Our target is a lipoprotein from Pseudomonadota, or possibly one domain of it. The site is mostly helical, with a tryptophan among alanines and glycines, a proline-containing loop alongside, and several charged residues.

Here is the target sequence: MTLDYLDFDYSEDADGTGTFDAMASVQPAQLVHLQAEVARVLAWAHAGFPGECQPLEDGGTWHYDLRGSQETSAPLALEFDAETSRLSATPGFAGAPRTTVCLTLSGSADFCAGFREAFGLD

And here is the starting binder, an antibody Fv: VH: QVQLQQWGAGLLKPSETLSLTCAVYGGSISLRFWSWIRQPPGKGLEWIGEINHTGKTNYNPSLKSRVTMSVDTSKNQFSLKVSSVTAADTAVYFCARSDIQYPGMDVWGKGTTVTVSS VL: QSVLTQPPSASGTPGQRVSISCSGSSSNIGSTFVWWYQQLPGTAPKLLIFFNDERPSGVPDRFSGSKSGTSASLAISGLRSEDEADYYCAARDKSTYGWVFGTGTKVTVL

A model of the two together, with the target as the first chain:
């Protein structure tokens, strides 16, 4: 499966248990595509390891954390008045919001091997 | 290309144990679930169960009490046993692979016809 | 045991569009994804659609899938005589983690 937005960093311990971390930050035009990609990754995990989505310490095989944030920025028009020695700041119009999604998946050695094979991260 | 070859006894008497084997060629049995599915004559598909290379199983609850699956990783094979068969177990039995990228049954064996006599 | 409900048959003439419904519950289609299988007469099933609407390599784009709530649909556009087959939906069950198949739909090309 090809990923266009999520670029996973992978780390594992000595027994092959590991963690995949990805962050993607997009403009509004790409948000629906990023959401679809996140859904495909989680769908793969649920379909490939059915009923096993629990932290390893709770007897599961895999677990995930999904977080998102949005930010906007607006320019400031800054003017210095030499007569009064004062700086003025006038807010401009806010730009389109940028959405950032963070997806972390952790799992057993079998989960991590399957994930790398499925998404071409070997 | 992955291919599945299946075999086993095709004619049984009531109360006997059905035993079928599926061999995997052109790929490894690891990291995947392997299923058995049956289809009674003229009827729909019924999933029996699945097993992976560690021996972990999920069974159809309606059949669970009579079904045992096993895996032999050294032979690249997995097997099905159904105990206490009746005429209702007459069906074509398929083995199948769950793909790692598209976790659905993407490769199927050709089927084994099993008839339970009256 | 849970079963996904499909119409027993559907028909069309060459070039028409045929749709097959698949009705489930919150424990299967409502909580998971839908697969579709094509079974040509005398053969093993073949994977046609996965993850509701995606096609494996080699499956023509005239086959399309969709899901809404606890129901799913397979559409065959540009119907051809070679599409005459049985079609099955399938989904995982959230409570048992097993596969549940639909009752099957026989598509006839008139």

Every structure and outcome here is computed, with no binding experiment behind it. Numbering runs sequentially along each chain. Binder residues carry VH or VL, and all others belong to the target. Each variant is built on, and compared with, the best design so far, which I call the template.

We begin in CDR-L3. Following VL Y97G, predicted binding is greatly reduced. The tyrosine rests against P50 and G51 in the target's loop, and with glycine the complex cannot be placed reliably. Losing the side chain probably leaves that loop uncovered. We keep the starting template.

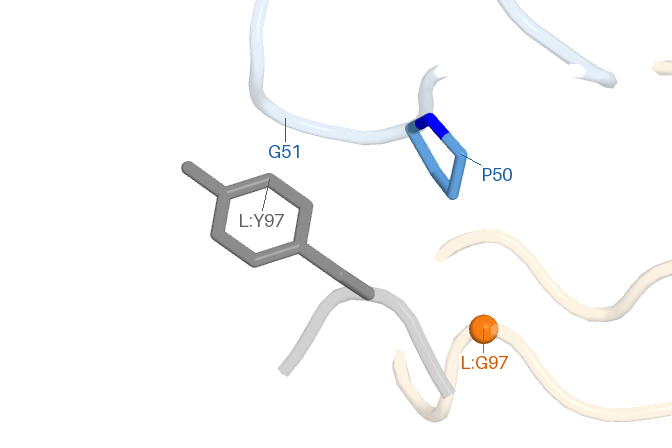
VL Y97G beside P50 and G51, with the old side chain gray, the new residue orange and the target's residues blue. These views use one predicted model apiece and draw its polar contacts as dashes; a bond that most other predictions lack is treated as absent in the text.

Relative to the template, the variant with VH Q101K in CDR-H3 is predicted to bind better. Glutamine and lysine both lie against A118, so the contacts do not explain the gain, though a positive charge may suit the nearby E117. We carry this mutation forward.

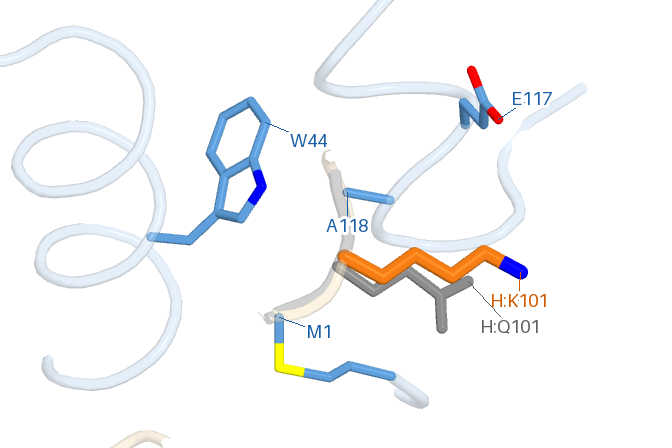
VH Q101K with the target's M1, W44, E117 and A118.

VL F51Y, in CDR-L2, is expected to lower affinity sharply. The phenylalanine sits against M1, A43 and W44, whereas the tyrosine variant has no dependable binding geometry. Only a hydroxyl is added, so this largely nonpolar spot may lack the room or the partner for it. The template stays.

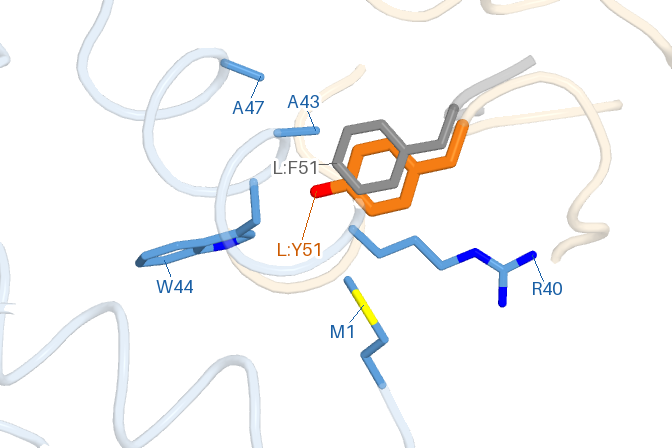
VL F51Y among the target's M1, R40, A43, W44 and A47.

Per the model, binding after VH W34L in CDR-H1 moves upward. Neither side chain touches the target steadily, but the neighbouring VH F33 now meets G48 and P50. Meanwhile, VH H53 loses its hydrogen bond to D110, VH I100 its packing against W44, and VL W35 its contact with A47. The benefit looks indirect, perhaps from the loop settling around a smaller residue. This becomes the template.

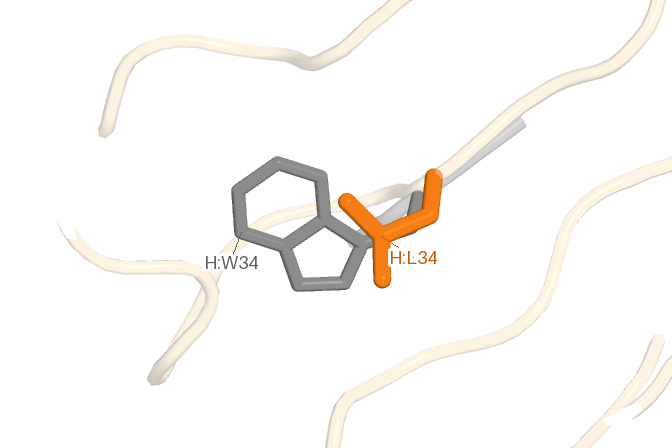
VH W34L, with no target residue near enough to draw.

With VH L31I, also in CDR-H1, the modelled association seems to deteriorate. Leucine leans on D110 and A113, while isoleucine makes no lasting contact. VH R32 leaves E117 for G48, F49 and E52, VH K56 loses its salt bridge to E52, and VH I100 comes off A118. Branching closer to the backbone may be enough to shift the fit. We keep leucine.

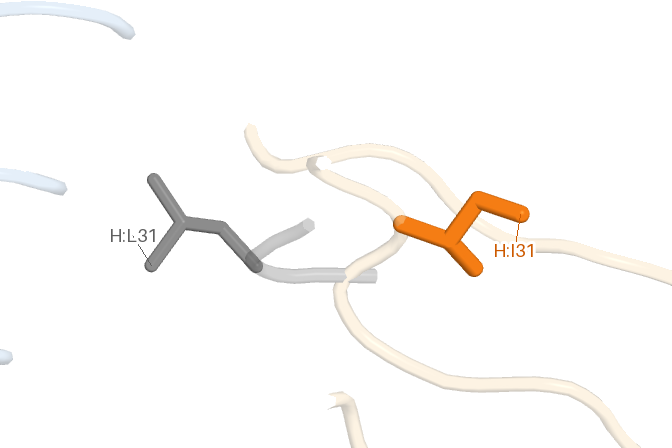
VH L31I, with the old binder overlaid on the new pose and no target residue within drawing distance.

Now take a pair in CDR-H3 and CDR-L1. Following VH I100V and VL F33H, predicted binding is enhanced. Valine preserves the backbone hydrogen bond to W44 and the contacts with G114, E117 and A118, and histidine sits on A43 just as phenylalanine does. Elsewhere, VH H53 regains its hydrogen bond to D110, and VL F51 picks up R40. The smaller side chains may allow closer seating, but we cannot credit either alone. Both enter the template.

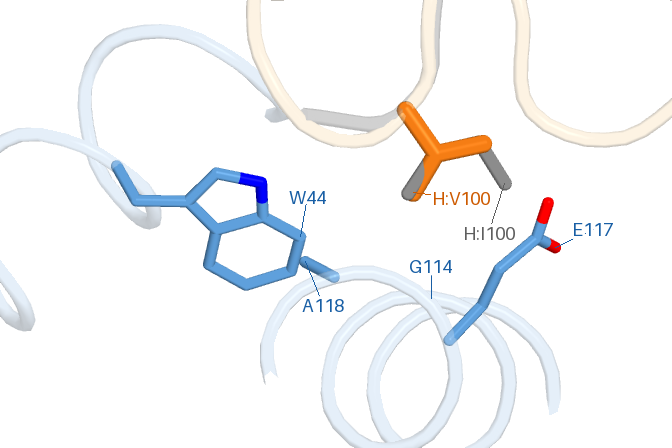
VH I100V with the target's W44, G114, E117 and A118.

Against that template, a variant combining VH K56R in CDR-H2 with VL F51G is predicted to bind far worse. Beforehand, the lysine pairs with E52, and the phenylalanine covers R40, A43, W44 and A47. Afterwards, no trustworthy complex emerges. Arginine retains the charge, so I suspect the missing ring, although this variant cannot separate the two. Neither is kept.

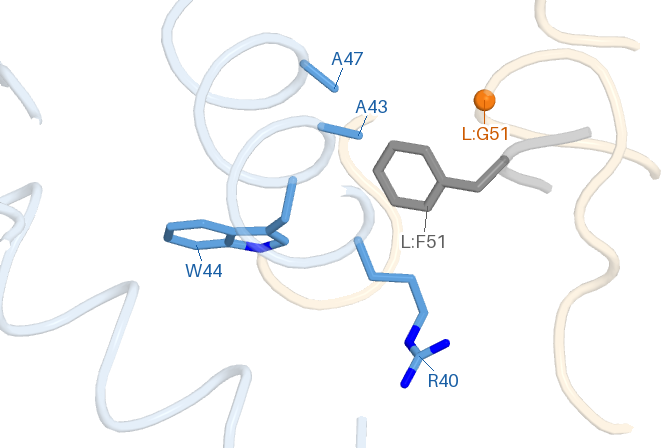
VL F51G facing the target's R40, A43, W44 and A47.

VL F51Q on its own is expected to lower affinity greatly. Glutamine still touches A43 and W44 and forms a hydrogen bond to the R40 backbone, but gives up the packing against R40 and A47. VL W35 moves onto A47, VH P103 leaves G48, and VH D99 comes close to E117, acid against acid. A polar bond apparently cannot replace the ring's broad nonpolar face, and phenylalanine stays.

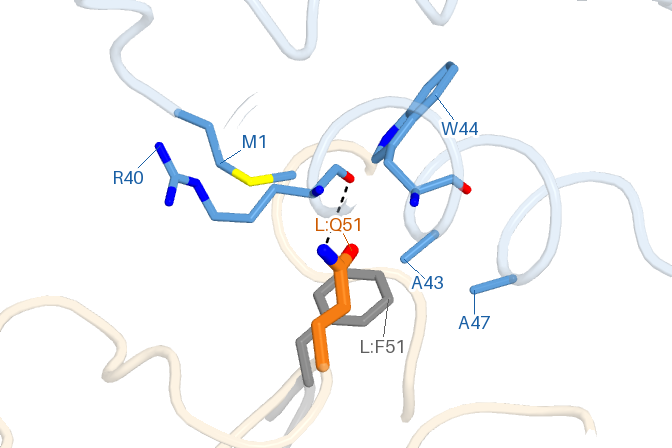
VL F51Q with the target's M1, R40, A43, W44 and A47.

Back in CDR-H1, computed binding after VH L31K moves steeply downward. Lysine trades leucine's contacts with D110 and A113 for a salt bridge to E117. That sounds attractive, but E117 already has a partner in VH R32, and another probably adds too little to repay the lost packing. The template is unchanged.

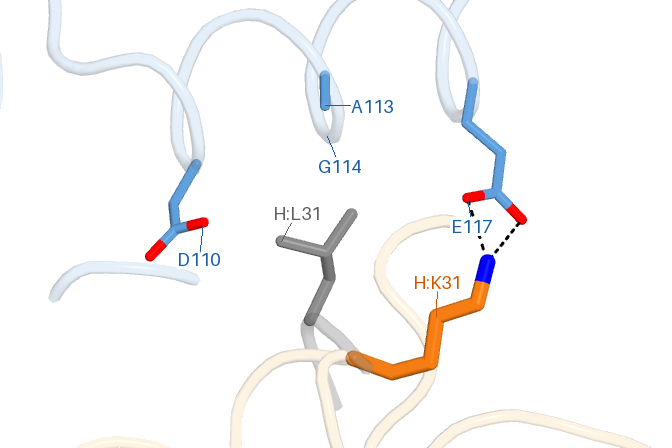
VH L31K alongside the target's D110, A113, G114 and E117.

With VH R32S, next door, the predicted association seems to deteriorate badly. Arginine's salt bridge to E117 disappears, and serine finds no stable contact. VH V100 also slips off A118, and VH D99 approaches E117. I infer that the arginine both anchors the loop and offsets repulsion between those acids, and it stays in the template.

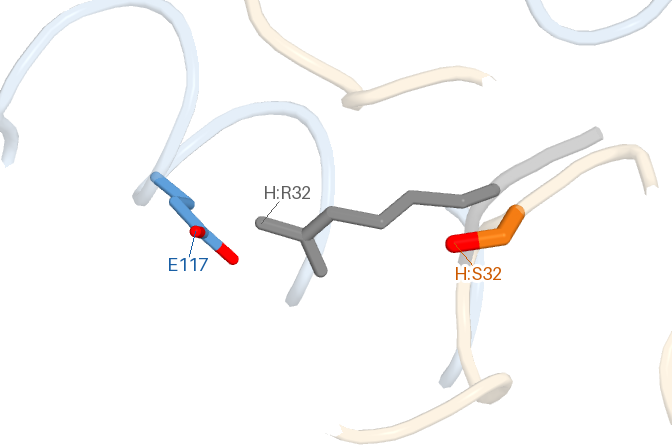
VH R32S and the target's E117.

Following VL F51S together with VL R92K in CDR-L3, modelled binding is severely reduced. In the template, the phenylalanine lies along the helix bearing W44 and the arginine rests on P50. The variant has no reliable placement from which to read contacts. Losing the ring would fit the earlier results, but the lysine may contribute too. We drop both.

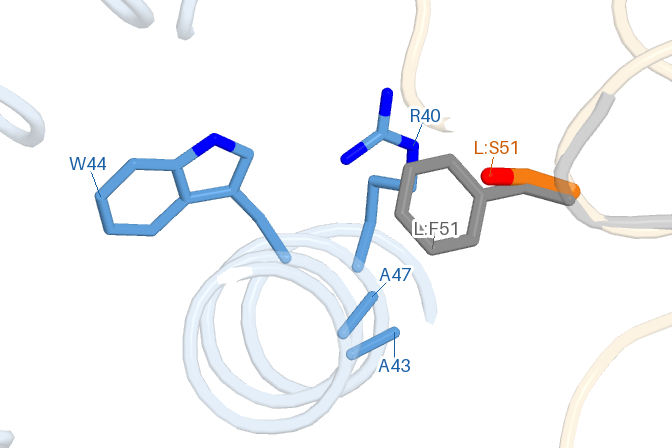
VL F51S, overlaid on the earlier design's pose, with the target's R40, A43, W44 and A47.

Relative to the template, the VL Y97D variant is predicted to bind much worse. Where tyrosine covers P50 and G51, aspartate only grazes P50. VH F33 also comes away from G48 and P50, and VL F51 from R40. A short, charged side chain is likely a poor match for proline's nonpolar ring, and we set it aside.

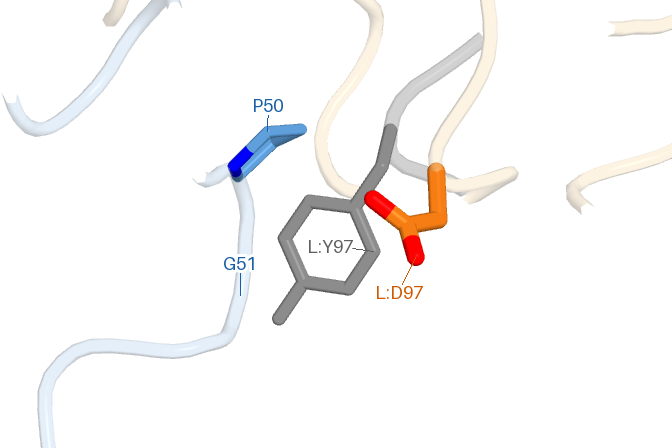
VL Y97D next to the target's P50 and G51.

At the same position, VL Y97V is expected to leave affinity roughly intact. Valine loses G51 but holds on to P50. Set beside glycine and aspartate, this suggests that nonpolar contact with the proline matters more than having an aromatic ring. With no clear gain, the template retains tyrosine.

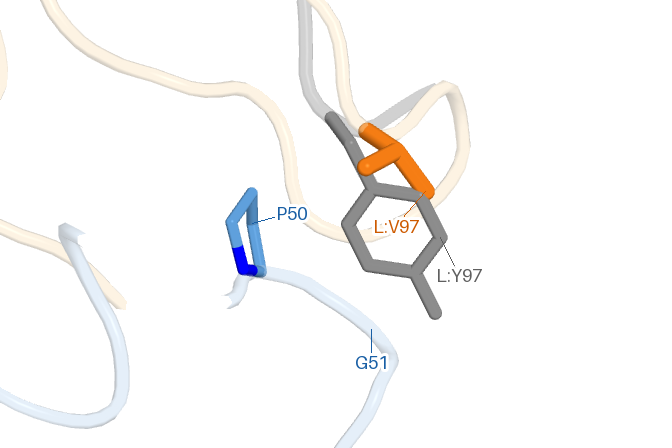
VL Y97V next to the target's P50 and G51.

Per the model, binding after VH P103S in CDR-H3, combined with the framework mutation VL F50Y, moves far downward. Proline fits against W44, A47 and G48, while serine merely brushes W44 and A47. VL F50 skims R40, and its replacement skims M1 and R40. Contacts also vanish between VH V100 and G114, VH K101 and A118, and VL R92 and P50, while VH D99 nears E117. Proline's rigidity may hold CDR-H3 in shape, but the two effects are not separated. Neither mutation is kept.

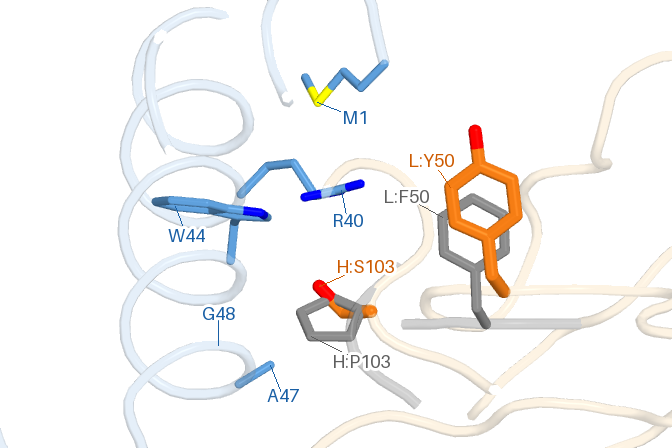
VH P103S and VL F50Y with the target's M1, R40, W44, A47 and G48.

The best design overall therefore carries VH W34L, VH I100V, VH Q101K and VL F33H. It is predicted to bind far better than the start, with moderate confidence in the modelled interface.

Here is its sequence: VH: QVQLQQWGAGLLKPSETLSLTCAVYGGSISLRFLSWIRQPPGKGLEWIGEINHTGKTNYNPSLKSRVTMSVDTSKNQFSLKVSSVTAADTAVYFCARSDVKYPGMDVWGKGTTVTVSS VL: QSVLTQPPSASGTPGQRVSISCSGSSSNIGSTHVWWYQQLPGTAPKLLIFFNDERPSGVPDRFSGSKSGTSASLAISGLRSEDEADYYCAARDKSTYGWVFGTGTKVTVL

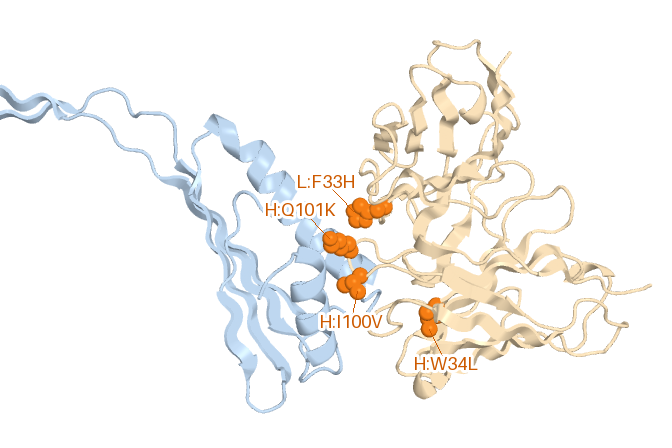
The whole final complex, with the target pale blue, the binder pale orange and side chains that differ from the start as orange spheres.

So what does this target want? The predictions favor close nonpolar contact along its helices: phenylalanine at VL 51 over A43, W44 and A47, and leucine at VH 31 against D110 and A113. The favored CDR-H3 has VH V100 making a backbone hydrogen bond to W44, VH K101 on A118, and VH P103 against W44, A47 and G48. Support for that valine and proline, as for VL H33, comes only from paired mutations.

At the target's loop, the predictions favor a side chain that can cover P50, either tyrosine or valine at VL 97. VH F33 joins in there when VH 34 is leucine. Complementary charges complete the interface, with VH R32 on E117, VH K56 on E52 and VL E54 on R40, though only the first is tested alone.

The predictions argue against adding polarity at VL 51, even a hydroxyl, against glycine or aspartate at VL 97, and against isoleucine or lysine at VH 31. They also disfavor removing the charge at VH 32 or letting VH D99 drift toward E117. In these models, a new hydrogen bond or salt bridge does not make up for the packing that VL F51 and VH L31 provide.